# Binder design against a Phycisphaerae sigma factor

The target is a sigma-70 family RNA polymerase sigma factor from Phycisphaerae, or possibly one domain of it. Proteins of this family direct bacterial RNA polymerase to promoters.

Target sequence: MEFERFSSEVDLRRRRDSDFVDRLIRRADWLQGQDRELVLAMFDRSMSAAAISRMTGIPARQIRKRLRQLVTRLNDPRVAYVVAHHNSWNPTMKAIGQELFVHGRTMREVCQDLGLSLHCVRKNRDAIEAMALAQQHRARPSRTWRRTERGGA

The starting design is a 66-residue minibinder with three helices: SSEFIEDSFDMIEEIAEDGDPSDINLFNMAMALIDNLLNKLGDKLSKEQIEKLYKLREKIRKKFGR

Predicted structure:
Amino acid sequence: MEFERFSSEVDLRRRRDSDFVDRLIRRADWLQGQDRELVLAMFDRSMSAAAISRMTGIPARQIRKRLRQLVTRLNDPRVAYVVAHHNSWNPTMKAIGQELFVHGRTMREVCQDLGLSLHCVRKNRDAIEAMALAQQHRARPSRTWRRTERGGA
Amino acid sequence: SSEFIEDSFDMIEEIAEDGDPSDINLFNMAMALIDNLLNKLGDKLSKEQIEKLYKLREKIRKKFGR
Repeated sequence: MEFERFSSEVDLRRRRDSDFVDRLIRRADWLQGQDRELVLAMFDRSMSAAAISRMTGIPARQIRKRLRQLVTRLNDPRVAYVVAHHNSWNPTMKAIGQELFVHGRTMREVCQDLGLSLHCVRKNRDAIEAMALAQQHRARPSRTWRRTERGGA
Repeated sequence: SSEFIEDSFDMIEEIAEDGDPSDINLFNMAMALIDNLLNKLGDKLSKEQIEKLYKLREKIRKKFGR
């Protein structure tokens, strides 16, 4: 019936959605602690937020909210950039990139945990964002080039 | 279980109500949840729940411009 041309819309959607879930499960390895366990519990083990809530004592709505934040973070191109490149950076930039982008810490938490000034953390954040943005521009489909050069982030 | 089904509905509805329409990852999450319910648990859903999922899918597509 359907040869190799166009599968039903359901088949194409199913493949895309399966690839989405598989990507989340793989990228959960970027996370640590409870965040990693939440992603795996929901997407790999098919546990409800209600079940996770009973195990953790965290309200189910808060678990669902956290999972939405984690889904967004795991698919953030800046996060993927840090994961791909952090081993080539000096130790300070590597630590800042991992804490801010991969683990989702606030600027204040990073300053406190690493013993660094806000100026230092902000400078490294901005550099990482600029590099990630530059990579995104190189990977985009062809676009009309503008006379004014576009900087990084 | 019916608890998992209701939790999935809650998550889809929360994306429809509170999701940032510029965040394609929330759209993809909602579509994956809807497809999982329809394709894997469809025989456990009432007719009303199935109709609700189709309405939620269209609402989310409209909100996200897809």

The site is mostly helical and rich in arginine. Binder helix 1 lies beside the target's S46–S48 loop and reaches R54, R64 and R68, while helix 2 faces the target's D17, F20, V71 and N75. All structures and outcomes here are computed, and none has been confirmed by experiment. Each design changes the incumbent, the best binder so far, and is compared with it.

## 1. D7W, N25D and L26I

Binder D7 touches target S48, hydrogen-bonds to the A49 backbone and forms a salt bridge with R64. Binder N25 and L26 rest against target N75 and R68, respectively. Together, the changes are predicted to be strongly affinity-reducing, and the starting design stays. The variant cannot be placed reliably on the target. Tryptophan cannot reproduce the aspartate's charge pairing, but any of the three changes could be responsible.

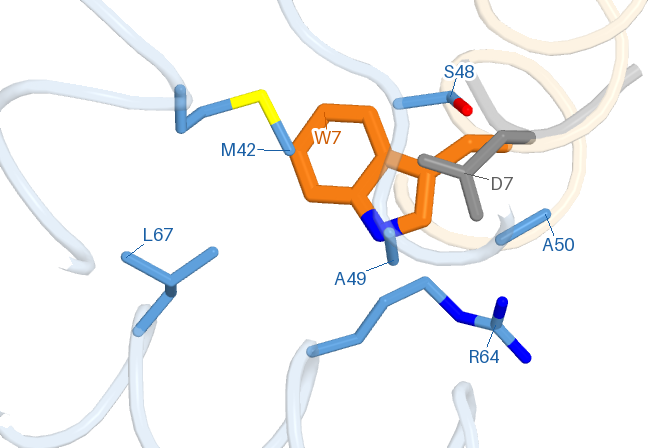
D7W overlaid on the incumbent's pose near target S48, A49 and R64, with the old side chain gray, the new one orange and target residues blue. The close-ups each come from a single predicted structure, whose polar contacts are dashed; the text counts only contacts that most of the models share.

## 2. F4D, N28P and A32G

Binder F4 lies against target S46 and S48, while N28 meets the target's F20 and A32 its D17. In the prediction, this set seems to hurt binding badly, and it is discarded. No dependable complex emerges. Proline and glycine may destabilize helix 2, and the lost aromatic ring may add to the damage.

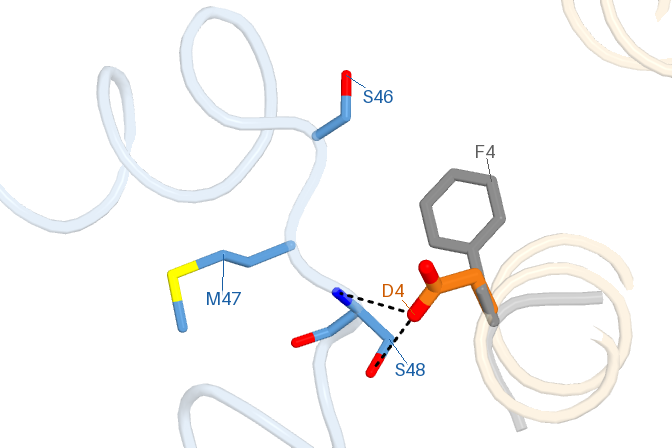
F4D beside target S46, M47 and S48.

## 3. F4T, M11R and M29F

Binder F4 contacts the target loop, M11 sits against target M42 and R64, and M29 against target F20 and V71. Carrying these changes, the binder is predicted to be severely impaired relative to the incumbent. Its position is uncertain. One plausible contributor is the new arginine, a positive charge next to target R64.

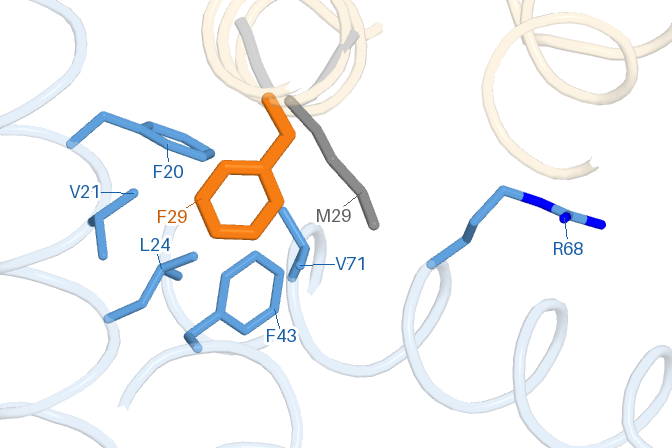
M29F overlaid on the incumbent's pose, with target F20, F43, R68 and V71.

## 4. M11Y

Here M11, the binder's contact with target M42 and R64, changes alone. Per the model, M11Y probably lowers affinity sharply, so methionine is retained. With no trustworthy pose, the reason is an inference: the space may suit a flexible, nonpolar chain better than a rigid ring or a charged group.

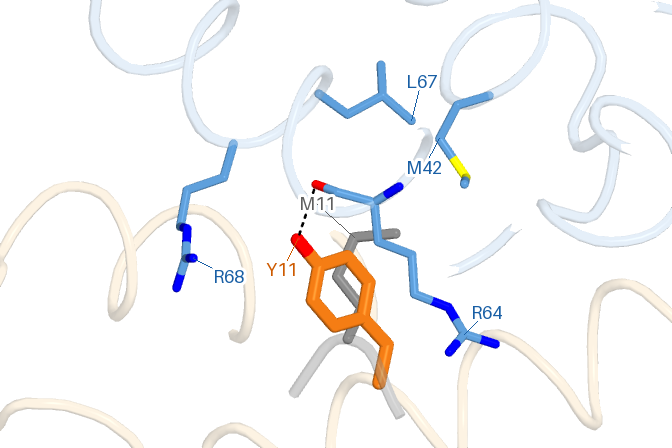
M11Y among target M42, R64, L67 and R68.

## 5. E3K, E14D and L26F

Binder E3 touches target A50 and pairs with R54. Binder E14 forms salt bridges with target R61, R64 and R68, and L26 also leans on that R68. This form is predicted to perform far worse than the incumbent, and no clear docking arrangement results. Reversing one acid's charge and shortening another could weaken the arginine pairings, although the bulkier residue at 26 may also matter.

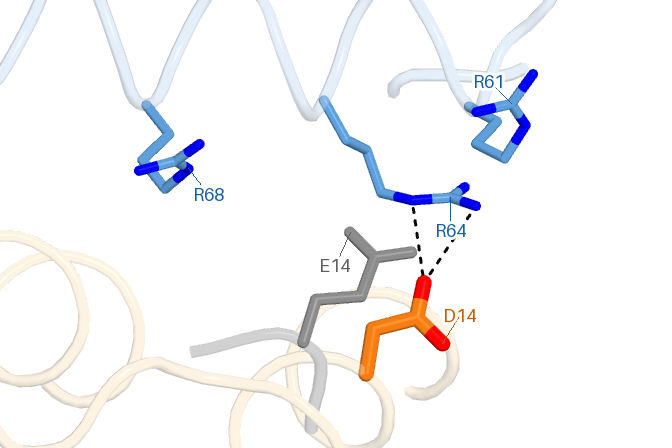
E14D facing target R61, R64 and R68.

## 6. D7N

Binder D7, which engages the target's A49 backbone and R64, becomes an amide of nearly the same shape. In the modelled complex, D7N is a strongly affinity-reducing change and is rejected. The binder has no well-defined placement. Since asparagine can still form hydrogen bonds, the negative charge is probably what this position needs.

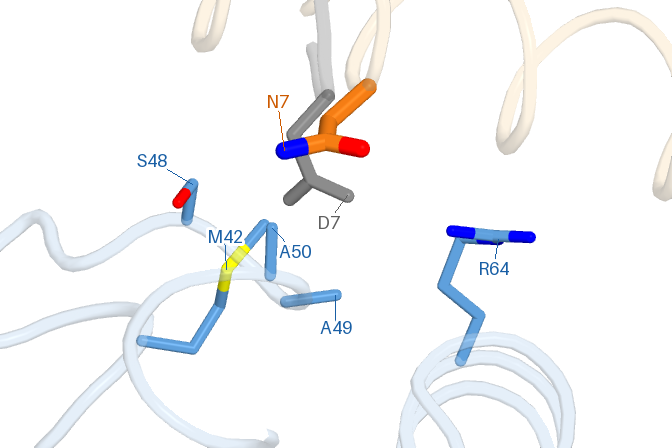
D7N near target S48, A49 and R64.

## 7. D10I, N28K and D35T

Binder D10 forms a salt bridge with target R64, N28 touches target F20, and D35 sits close to the like-charged target D17. The combination seems to help predicted binding greatly and becomes the incumbent.

Binder I10 keeps contact with target R64 without the salt bridge, and K28 still lies against target F20. Binder T35 now touches and hydrogen-bonds to target D17. Replacing repulsion with a hydrogen bond is an attractive explanation, but the credit belongs to the three changes jointly.

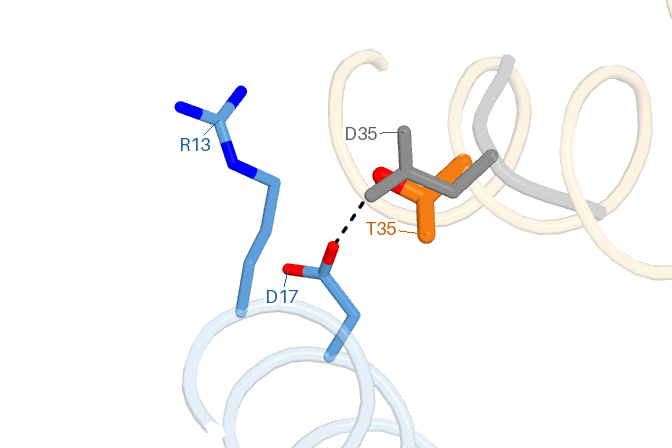
D35T beside target R13 and D17.

## 8. E3P

In the new incumbent, binder E3 hydrogen-bonds to target S48, touches A50 and pairs with R54. Carrying E3P, the binder is impaired in predicted binding, so glutamate stays. Proline only grazes target S48. The lost hydrogen bond and salt bridge probably outweigh a contact gained elsewhere, between binder M29 and target F43.

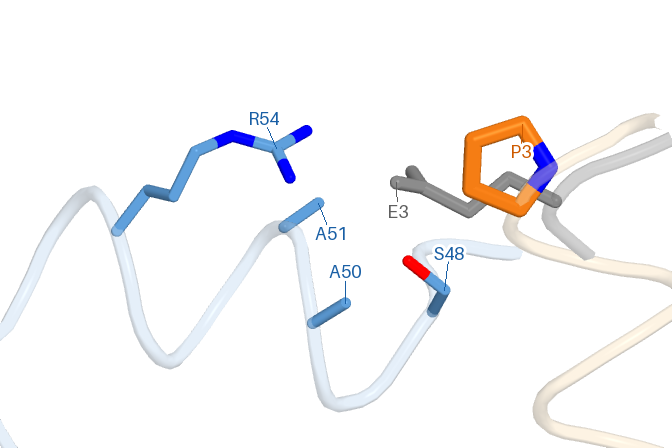
E3P near target S48, A50 and R54.

## 9. I10L

Binder I10 rests against target R64. Per the model, I10L probably does not alter affinity appreciably, and the incumbent keeps isoleucine. Leucine makes the same contact, suggesting that either branching pattern can cover the nonpolar part of the arginine side chain.

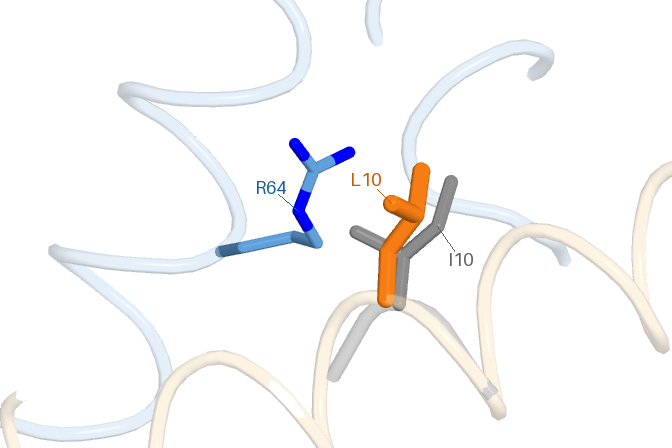
I10L next to target R64.

## 10. E14Y, M29Y and R61E

Binder E14 pairs with target R64 and R68, and M29 now touches target R68 and V71. The binder's own R61, in helix 3, lies near the like-charged target R13. The changed form is expected to perform far worse than the incumbent, and its pose is unresolved. Any relief of repulsion at position 61 may be overwhelmed by losing the glutamate's salt bridges or accommodating two tyrosines.

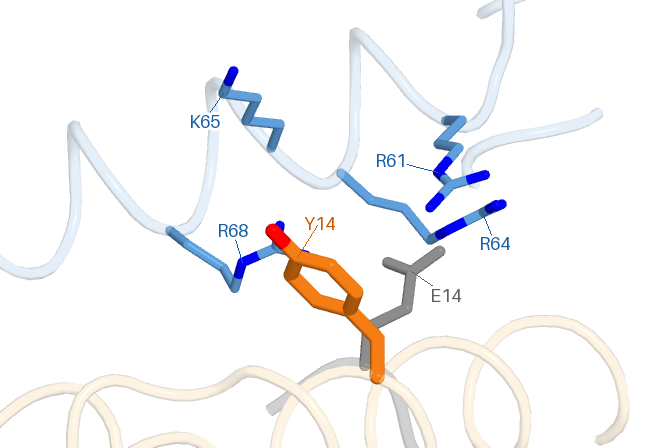
E14Y overlaid on the incumbent's pose, with target R61, R64, K65 and R68.

## 11. E14D

Binder E14, the partner of target R64 and R68, is shortened by one methylene with its charge preserved. For the complex, this is computed to be an affinity-reducing change, and it is not adopted. Aspartate makes only marginal contact with those arginines, so reach appears to matter as well as charge.

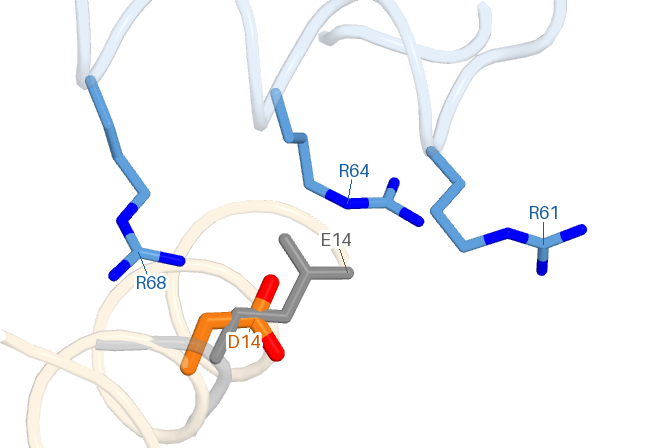
E14D with target R61, R64 and R68.

## 12. N25D

Binder N25 lies against target T72 and N75 in the incumbent. N25D seems to hurt predicted binding substantially and is set aside. Aspartate retains the contact with target N75 but loses T72. That modest shift hardly explains so large an effect; there may also be a cost to shielding a charge from water beside neutral residues.

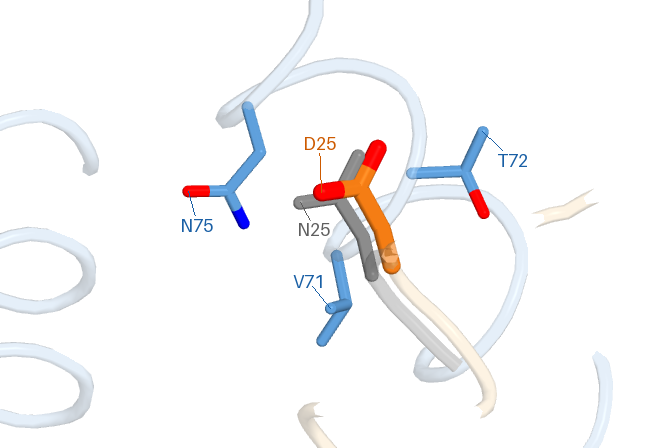
N25D beside target V71, T72 and N75.

## 13. M11K, M31Q and R61Y

Binder M11 contacts target M42 and R64, M31 brushes target D17, and binder R61 is near target R13. With these changes, the binder is greatly impaired in modelled binding relative to the incumbent and cannot be positioned with confidence. Lysine beside target R64 is a reasonable suspect, given the earlier results at position 11, but its effect is not isolated.

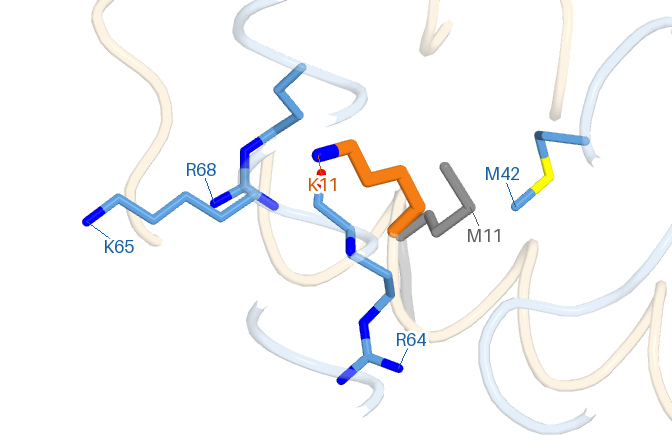
M11K overlaid on the incumbent's pose, with target M42, R64, K65 and R68.

## 14. E3D, D23E and N25F

Binder E3 engages target S48, A50 and R54. D23, in a binder loop, hydrogen-bonds to target T72, and binder N25 touches target T72 and N75. Per the model, the set probably lowers affinity steeply, and the incumbent stands. No credible pose is available. Altered acid lengths could misalign the polar contacts, or phenylalanine could crowd position 25.

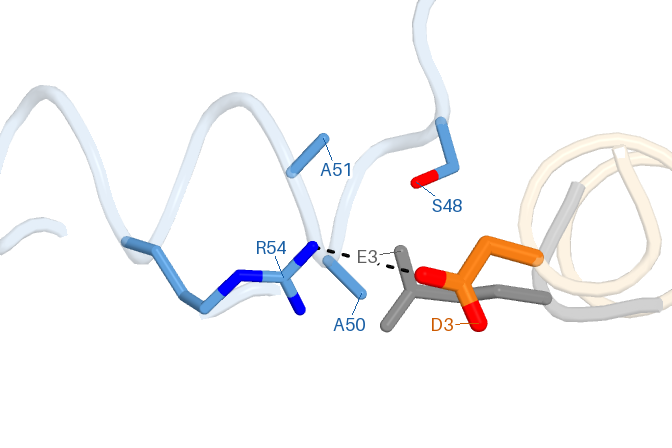
E3D near target S48, A50 and R54.

## 15. I60L

Binder I60, in helix 3, has no persistent contact with the target. The I60L form is predicted to perform better than the incumbent and replaces it. Leucine makes no lasting target contact either, so the interface contacts do not explain the gain. Its greater helix propensity, or a better fit within the binder, may contribute.

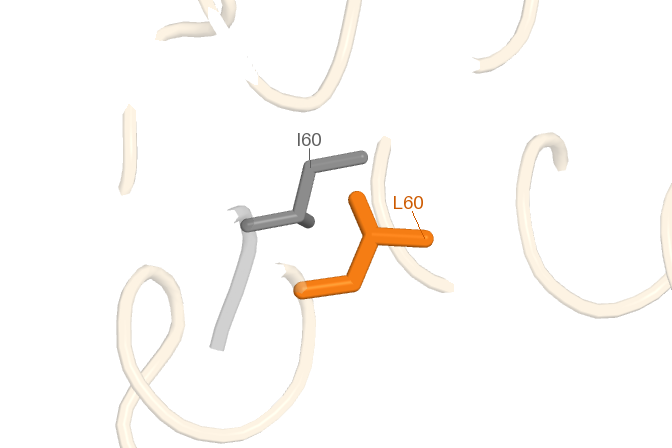
I60L, with no target residue close enough to be drawn.

## 16. N25A

In this incumbent, binder N25 touches target N75. For the binder in complex with the target, N25A is predicted to be affinity-enhancing, and it is carried forward.

Alanine contacts target V71 as well as N75. Elsewhere, binder F4 gains contact with target S48, while binder I15 loses target R68 and M29 loses target F20. A small, neutral, helix-favoring side chain may let helix 2 settle more closely here, consistent with the poor results for designs carrying aspartate or phenylalanine.

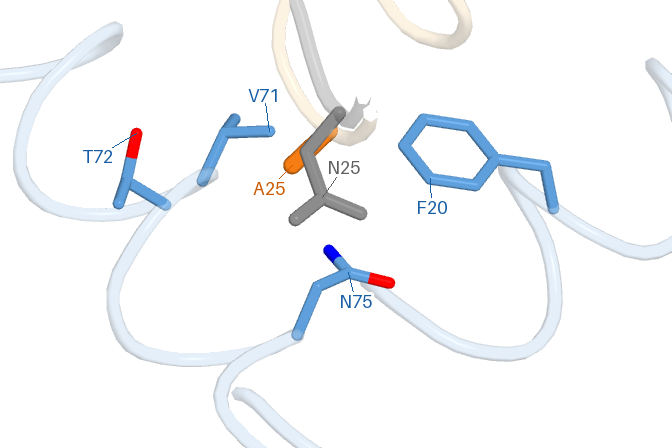
N25A among target F20, V71, T72 and N75.

## The resulting binder and the target's preferences

The best design overall carries D10I, N25A, N28K, D35T and I60L. Its interface is modelled with confidence, and it is predicted to bind far better than the starting design.

Final sequence: SSEFIEDSFIMIEEIAEDGDPSDIALFKMAMALITNLLNKLGDKLSKEQIEKLYKLREKLRKKFGR

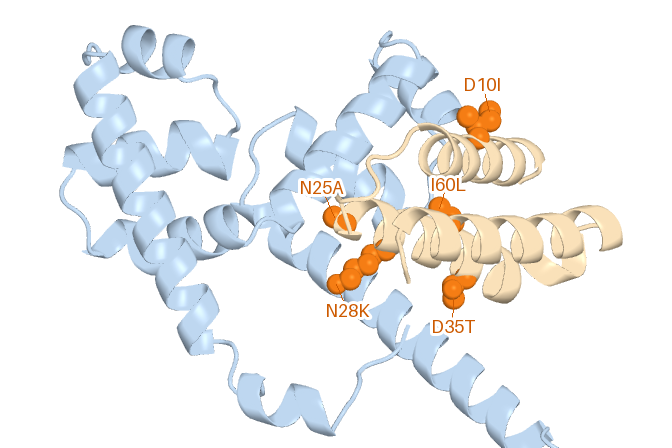
The final complex, with the target pale blue, the binder pale orange and side chains that differ from the start shown as orange spheres.

On binder helix 1, the predictions favor acids that reach the target's arginines: E3 for R54, D7 for R64 and the A49 backbone, and the longer E14 for R64 and R68. Between them, flexible M11 fits against target M42, and position 10 accepts isoleucine or leucine equally well.

On helix 2, they favor a small, neutral residue at 25, facing target V71 and N75. T35 opposite target D17 and K28 against target F20 are supported only as a group with I10. Leucine is preferred to isoleucine at binder position 60, away from the interface.

Binder F4, D23, L26 and M29 also carry the interface, at the target's loop, T72, R68 and F43/V71 patch respectively, but they were changed only in combination. Binder N39, which hydrogen-bonds to target R14 in the final model, is untested.

The predictions most clearly disfavor removing the charge at binder position 7, shortening the acid at 14, and placing proline at 3, tyrosine at 11 or aspartate at 25. Less directly, they caution against positive charge at 11 and helix-breaking residues in helix 2.